# Reading a minibinder's interface with a DUF1877 family protein

The surface this binder covers is assembled from the target's N-terminus, several loops, and parts of its helices and strands, and it mixes nonpolar side chains with many acidic ones. The target is a DUF1877 family protein from Ornithobacterium rhinotracheale, and the binder is a 77-residue minibinder.

Target sequence: MGMCACYYLLNKEDELLNLSSKGEEELLDYIEENLSESEDLVDIDKMWDALHFVFTGSECGIDLENPLSIAVAGEIELEISDGLVALVSKEKIPQVVKALSEFDMPKALANFSMQKCKEAEIYPNIWDYEEELEEIREELQDAYNELLAFYQKAEEQGKSVLITIY

Starting binder: NEEIREALEALLATLRENGTLSFDELMALIRLYMAAERIGNQSLIALAREIHDLYMEFFEERQAKRGGKIKMNDEGF

Backbone model:
Amino acid sequence: MGMCACYYLLNKEDELLNLSSKGEEELLDYIEENLSESEDLVDIDKMWDALHFVFTGSECGIDLENPLSIAVAGEIELEISDGLVALVSKEKIPQVVKALSEFDMPKALANFSMQKCKEAEIYPNIWDYEEELEEIREELQDAYNELLAFYQKAEEQGKSVLITIY
Amino acid sequence: NEEIREALEALLATLRENGTLSFDELMALIRLYMAAERIGNQSLIALAREIHDLYMEFFEERQAKRGGKIKMNDEGF
Repeated sequence: MGMCACYYLLNKEDELLNLSSKGEEELLDYIEENLSESEDLVDIDKMWDALHFVFTGSECGIDLENPLSIAVAGEIELEISDGLVALVSKEKIPQVVKALSEFDMPKALANFSMQKCKEAEIYPNIWDYEEELEEIREELQDAYNELLAFYQKAEEQGKSVLITIY
Repeated sequence: NEEIREALEALLATLRENGTLSFDELMALIRLYMAAERIGNQSLIALAREIHDLYMEFFEERQAKRGGKIKMNDEGF
């Protein structure tokens, strides 16, 4: 089973909160019908846990006081039976953009260690394949670039964000 | 080894009782699987796989009941 992280621009976060209160079927149907075909959608595949670890150096999961953690995994979790659905409020977006744009990705990738990911039990379990190191670094760089551009667009357009990991 | 087994058994009990695992519980299962592989304990690896297979059975049942189209193929990621 593979869990991929997708990021969507939202105009109407209050509507998603209302849909979630009615049950997960309404929430999931809305996402499928209205958001899944968006040209602005960002999909970073299975790299979300590794990117989070690159940003935070932490095995401990989501840290709501860290805008970089929020960027990857969200601020406000919605109830769902399988996977994660989370929001990033419009008010938080400027802090996320600032944190992403100030992050020293070249330094982080120079220090990137597959052995540390293995020891931290980072999803997915690919850390024994040392021959893949340069490809993984490229995937992490691409994921960072896509997220930064995505959140900059959210800030420019005054939008909030929906995150799905499933 | 005993810590990993206890944690896996707790996840299995939760899965049997609730028919699902939360996102945090699913991530815990994945991390315990990786820990079991790291120490080379085949009994713990097999237990983690059993729990994951059971989760996937319940997950697939939920998808079928939601009226979603279920592809039984293994489409790669």

All structures and binding outcomes here are computed estimates, and none has been measured. Each design edits the baseline, the best binder so far, and is compared with it.

## 1. K69Q

If K69Q went into the binder, would the complex be more or less stable?

Prediction: About equally stable.

Neither lysine nor glutamine at this loop position makes a steady contact with the target, which may explain why losing the charge matters so little. The baseline stays.

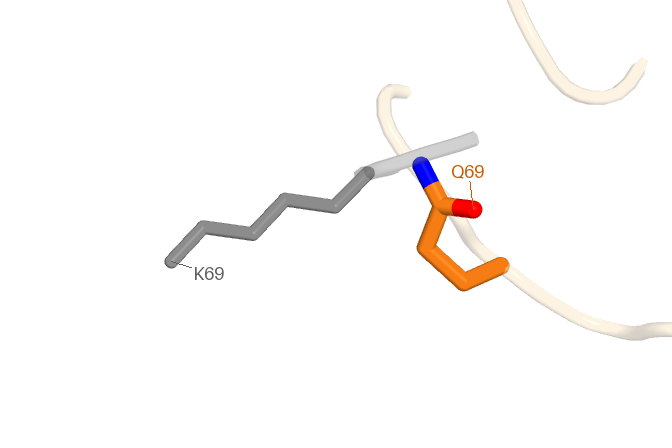
K69Q in overlaid binders, with no target residue near enough to draw; close-ups show old side chains in gray, new ones in orange and target residues in blue. In every panel, a dashed line is a polar contact in that particular model; a bond that most other predictions lack is treated as absent in the text.

## 2. D24E+N73S+D74S

In your opinion, does D24E+N73S+D74S push affinity up or down?

Prediction: Up.

Binder position 24, in helix 2, has no steady contact before or after. The two loop positions, previously free, now reach the target: S73 forms a backbone-to-backbone hydrogen bond with target G2, and S74 grazes target M1. Binder M72 also settles against target M1 and M3, and binder K69 against target L28.

Small serines may let the loop lie closer, though no edit is tested alone. All three enter the baseline.

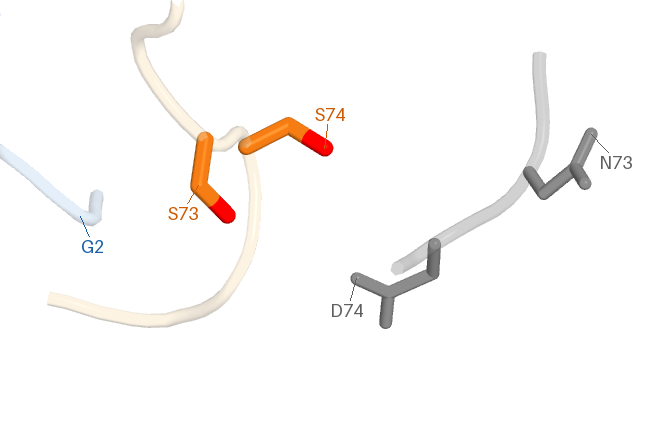
N73S+D74S in overlaid binders, with target G2.

## 3. S73N+S74N

Can you tell whether S73N+S74N affects binding?

Prediction: It doesn't appear to.

Binder N73 keeps the backbone bond to target G2 and adds one to M1, while N74 still only brushes M1. Some neighboring loop contacts disappear. Backbone bonds need no particular side chain, which may be why asparagine serves as well. The serines stay.

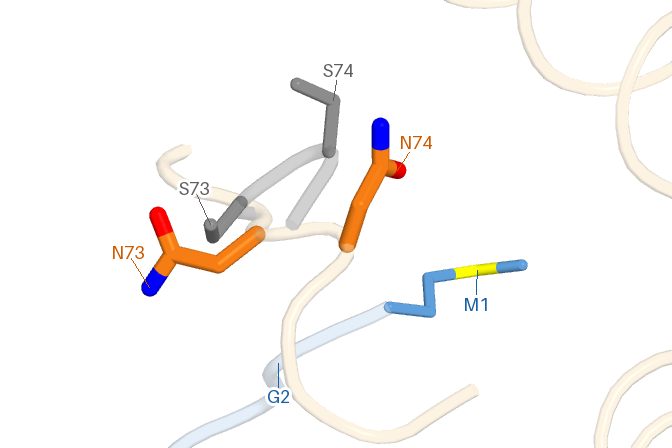
S73N+S74N beside target M1 and G2.

## 4. R62S+R66K

Does R62S+R66K reduce binding to the target?

Prediction: Yes, sharply, and the binder cannot be placed reliably.

In the baseline, both helix 3 arginines form salt bridges with target D82, and R66 also pairs with target E24. Serine is short and uncharged, while lysine keeps the charge but offers fewer hydrogen-bond donors. A weakened hold on these acids is a plausible cause, though the edits cannot be separated. Both are dropped.

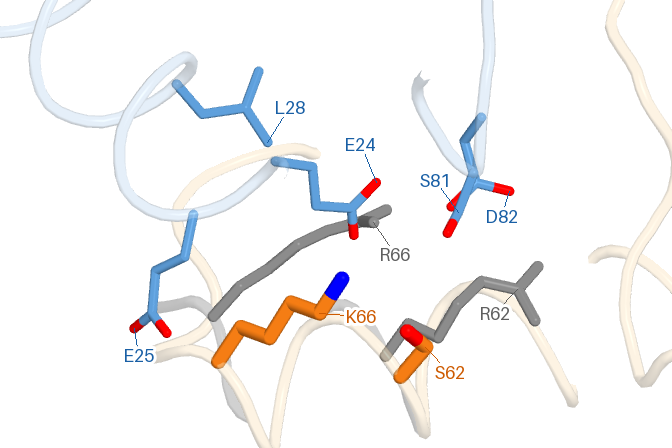
R62S+R66K overlaid on the baseline pose, near target E24, E25, L28, S81 and D82.

## 5. M72R

Should you prioritize M72R when choosing binders to make?

Prediction: No, binding falls.

The binder's loop methionine rests against target M1, M3, D82 and Y166. Arginine retains only M3, and binder L26 and Y55 lose M1 too. A charged tip probably suits this largely nonpolar spot poorly, even with an aspartate nearby. M72 stays.

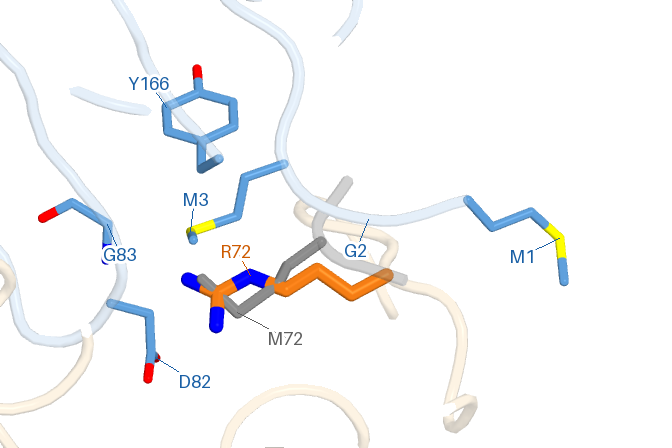
M72R among target M1, G2, M3, D82, G83 and Y166.

## 6. Y55N+R66Y+S73N

With Y55N+R66Y+S73N in the binder, would the complex be more or less stable?

Prediction: Much less stable, with no trustworthy binding position.

Binder Y55, in helix 3, lies against target M1 and hydrogen-bonds to D82. Asparagine has less reach, and tyrosine at 66 cannot replace arginine's salt bridges to target E24 and D82. Since S73N was tolerated in design 3, suspicion falls on the helix edits. None is kept.

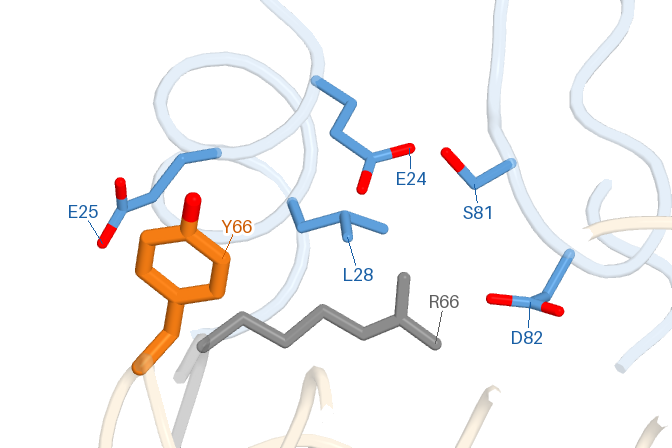
R66Y overlaid on the baseline pose, near target E24, E25, L28, S81 and D82.

## 7. Y55H+I70V

Which way would you expect Y55H+I70V to push affinity?

Prediction: Down, by a lot.

Binder H55 bonds to the backbone of target S81 instead of reaching D82. In the loop, I70 nestles against target L28, I80, D82 and Y166, whereas valine merely skims target E24 and S81. The whole binder shifts, and its L26 loses target M1 and M3. Either shortened side chain could have loosened the fit. The baseline stands.

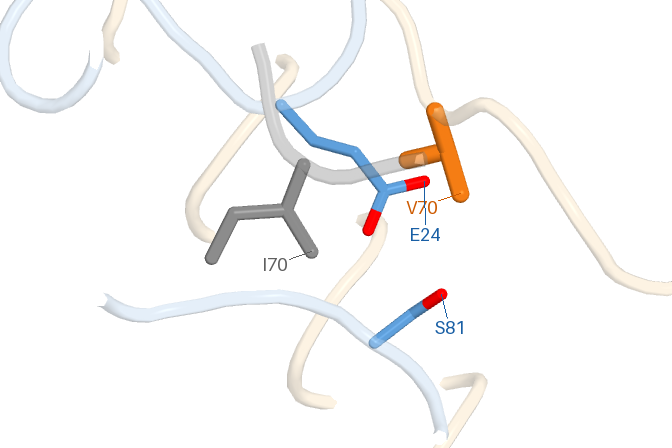
I70V in overlaid binders, with target E24 and S81.

## 8. L26Y

Does L26Y affect how the binder binds the target?

Prediction: It seems to: binding improves.

Leucine at this helix 2 position touches target M1 and M3; tyrosine touches only M3. Along the helix, binder M27 gains target M3, A35 gains E121 and R38 gains K118, while some other contacts with target M1 and Y123 lapse. The ring may pair well with methionine and reseat the helix, an inference the mixed contacts leave open. L26Y joins the baseline.

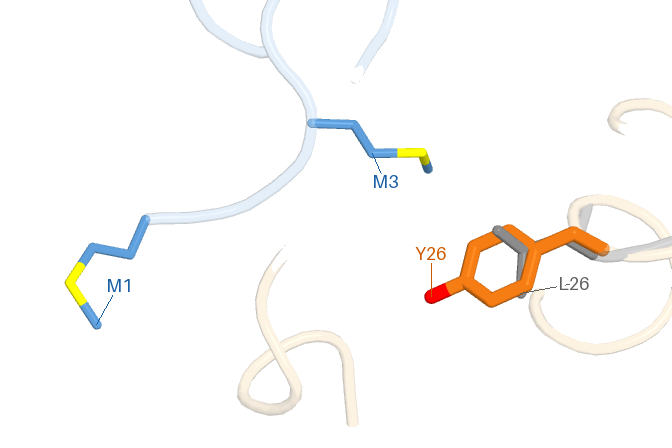
L26Y beside target M1 and M3.

## 9. A35R+E75F

Does A35R+E75F reduce binding?

Prediction: No, it increases it.

Alanine in helix 2 simply touches target E121, and arginine adds a salt bridge to it. Binder E75 hardly reaches target M1, whereas F75 lies against target D82. Adding a positive charge and removing a negative one could both suit this acidic surface, despite the loss of binder E37's hydrogen bond to target N125. Both edits are carried forward.

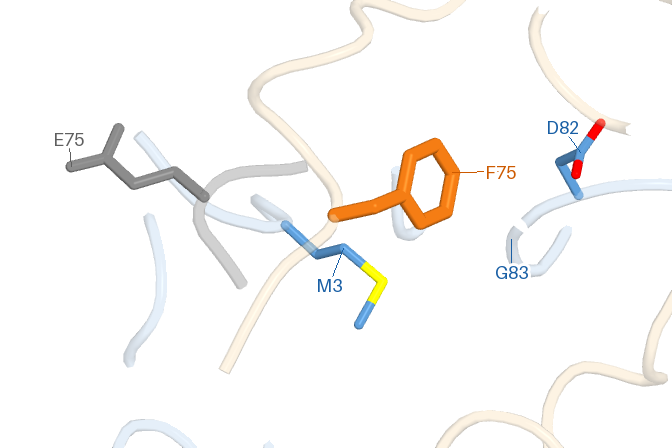
E75F in overlaid binders, with target M3, D82 and G83.

## 10. R38K

Should R38K move up your list of binders to make?

Prediction: No particular reason; binding is unchanged.

Lysine preserves this helix 2 arginine's salt bridge to target E121 and its contact with K118, adding hydrogen bonds to the backbone of target K118 and E119. Either long, positive side chain appears adequate. R38 stays.

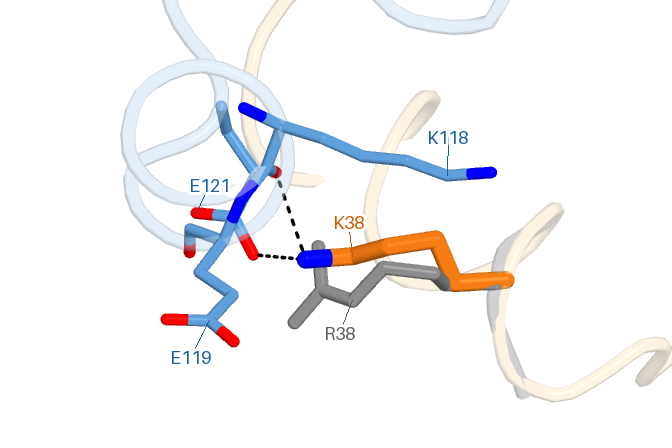
R38K with target K118, E119 and E121.

## 11. Y26I+R35A

If the binder took Y26I+R35A, would the complex gain or lose stability?

Prediction: It would lose stability.

Binder I26 only brushes target M3, where tyrosine sat snugly, and A35 gives up the salt bridge to target E121. Both changes remove features of earlier gains, so either could be responsible. Neither is kept.

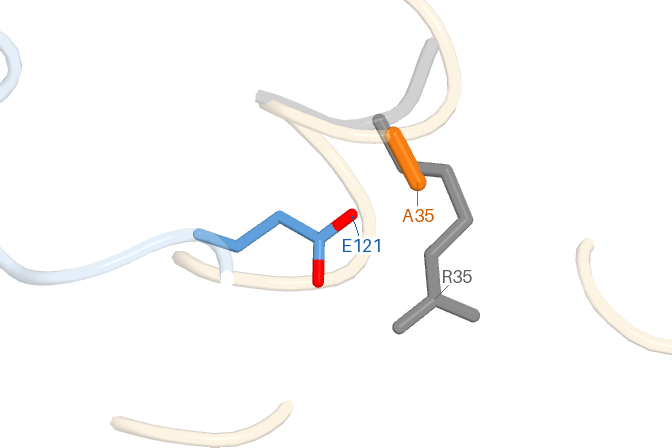
R35A beside target E121.

## 12. I30L

What is your view: does I30L push affinity up or down?

Prediction: Neither direction, it seems.

Leucine at this helix 2 position meets target Y123 more fully than isoleucine does, while binder F75 loses target D82. The changes may offset each other, or both may be minor. I30 stays.

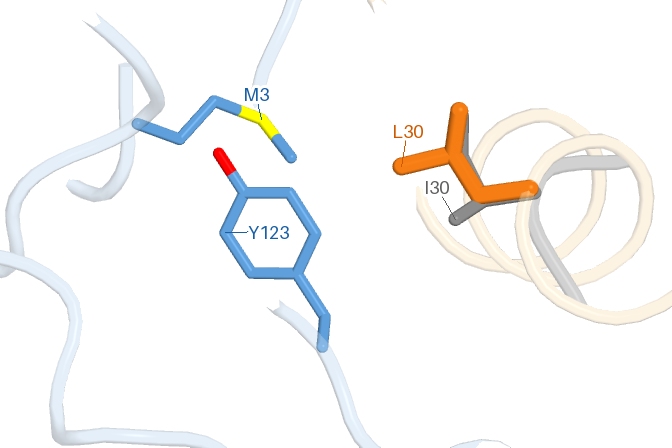
I30L near target M3 and Y123.

## 13. M27E

Would you say M27E affects binding?

Prediction: It seems to: binding weakens greatly, and the binder's placement becomes uncertain.

Binder M27, in helix 2, lies against the rings of target W48 and Y123. Glutamate would put a charge on that nonpolar patch, close to acidic target D49. Lost packing and repulsion are likely explanations, and here a single edit accounts for the drop. M27 stays.

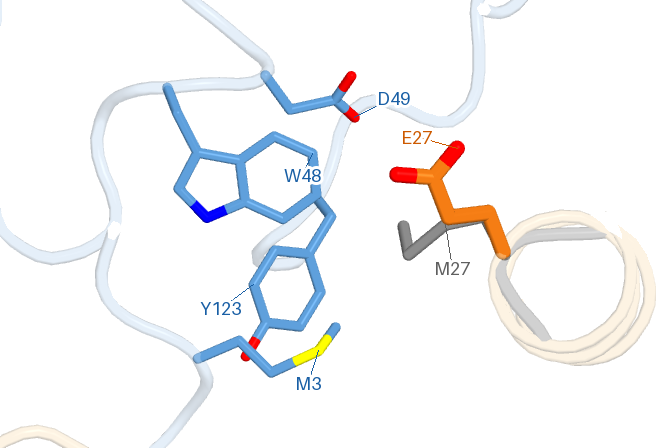
M27E overlaid on the baseline pose, with target M3, W48, D49 and Y123.

## 14. Y26F+I70R+S74R

Does Y26F+I70R+S74R reduce binding to the target?

Prediction: Yes, it reduces it.

Binder F26 keeps the contact with target M3. R70 abandons isoleucine's place against target L28, D82 and Y166 to form salt bridges with target D29, E32 and E33. R74 loses serine's hydrogen bonds to the backbone of target M3 and Y166, and binder R66 loses its bridges to target E24 and D82. The new ion pairs apparently fail to repay these losses. The baseline stays.

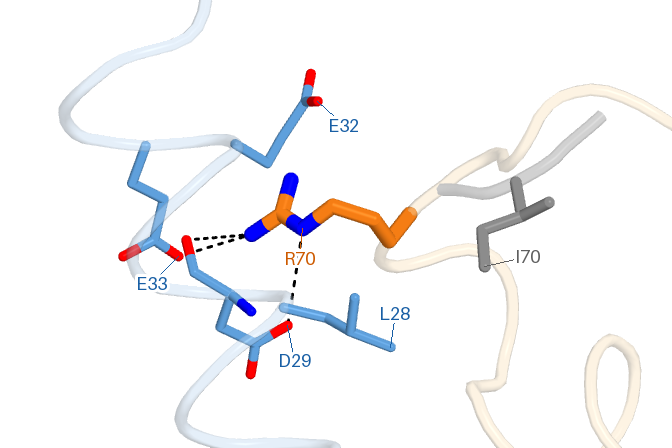
I70R in overlaid binders, with target L28, D29, E32 and E33.

## 15. R31E+E37P+R62L

Should you prioritize R31E+E37P+R62L?

Prediction: No, binding falls steeply, and no dependable arrangement emerges.

Binder R31 pairs with target D49 and hydrogen-bonds to the backbone of target E59 and E121, so glutamate reverses a well-placed charge. Binder E37 only grazes target N125, but proline may distort helix 2. Leucine at 62 cannot keep the salt bridge to target D82. Any of these could contribute, and none is kept.

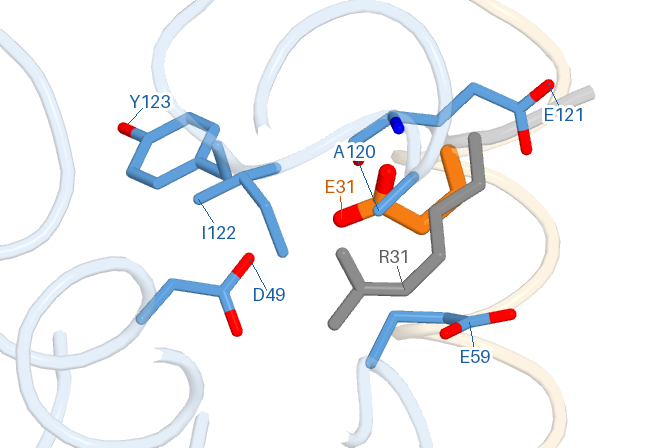
R31E overlaid on the baseline pose, with target D49, E59, A120, E121, I122 and Y123.

## What this target wants from a binder

The best binder is design 9, carrying D24E+L26Y+A35R+N73S+D74S+E75F. It is predicted to bind far better than the starting binder, with a confidently modelled interface.

Final binder: NEEIREALEALLATLRENGTLSFEEYMALIRLYMRAERIGNQSLIALAREIHDLYMEFFEERQAKRGGKIKMSSFGF

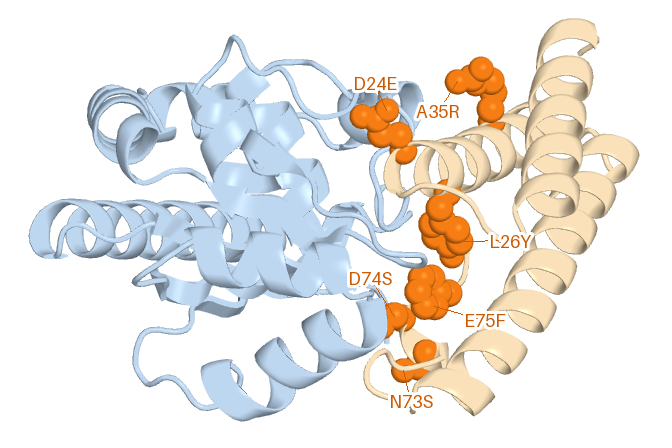
The final complex, with the target in pale blue, the binder in pale orange and side chains changed from the start as orange spheres.

The predictions favor a nonpolar face on binder helix 2: M27 against target W48 and Y123, and tyrosine over leucine at 26, beside target M3. Binder F23 and M34 extend this face, though neither was edited.

Around it, they favor positive side chains facing target acids: binder R31 at D49, R35 and either arginine or lysine at 38 at E121, and R62 and R66 at D82, where binder Y55 adds a hydrogen bond. Support for most of these comes from combined edits.

In the binder's C-terminal loop, they favor keeping I70, M72 and F75, with serine or asparagine at 73 and 74, beside the target's N-terminus.

They argue against glutamate at binder position 27, arginine at 72, and combinations that shorten Y55 or strip the arginines facing target D82. Even on this acidic target, new salt bridges bring no predicted benefit when they arrive at the expense of established contacts.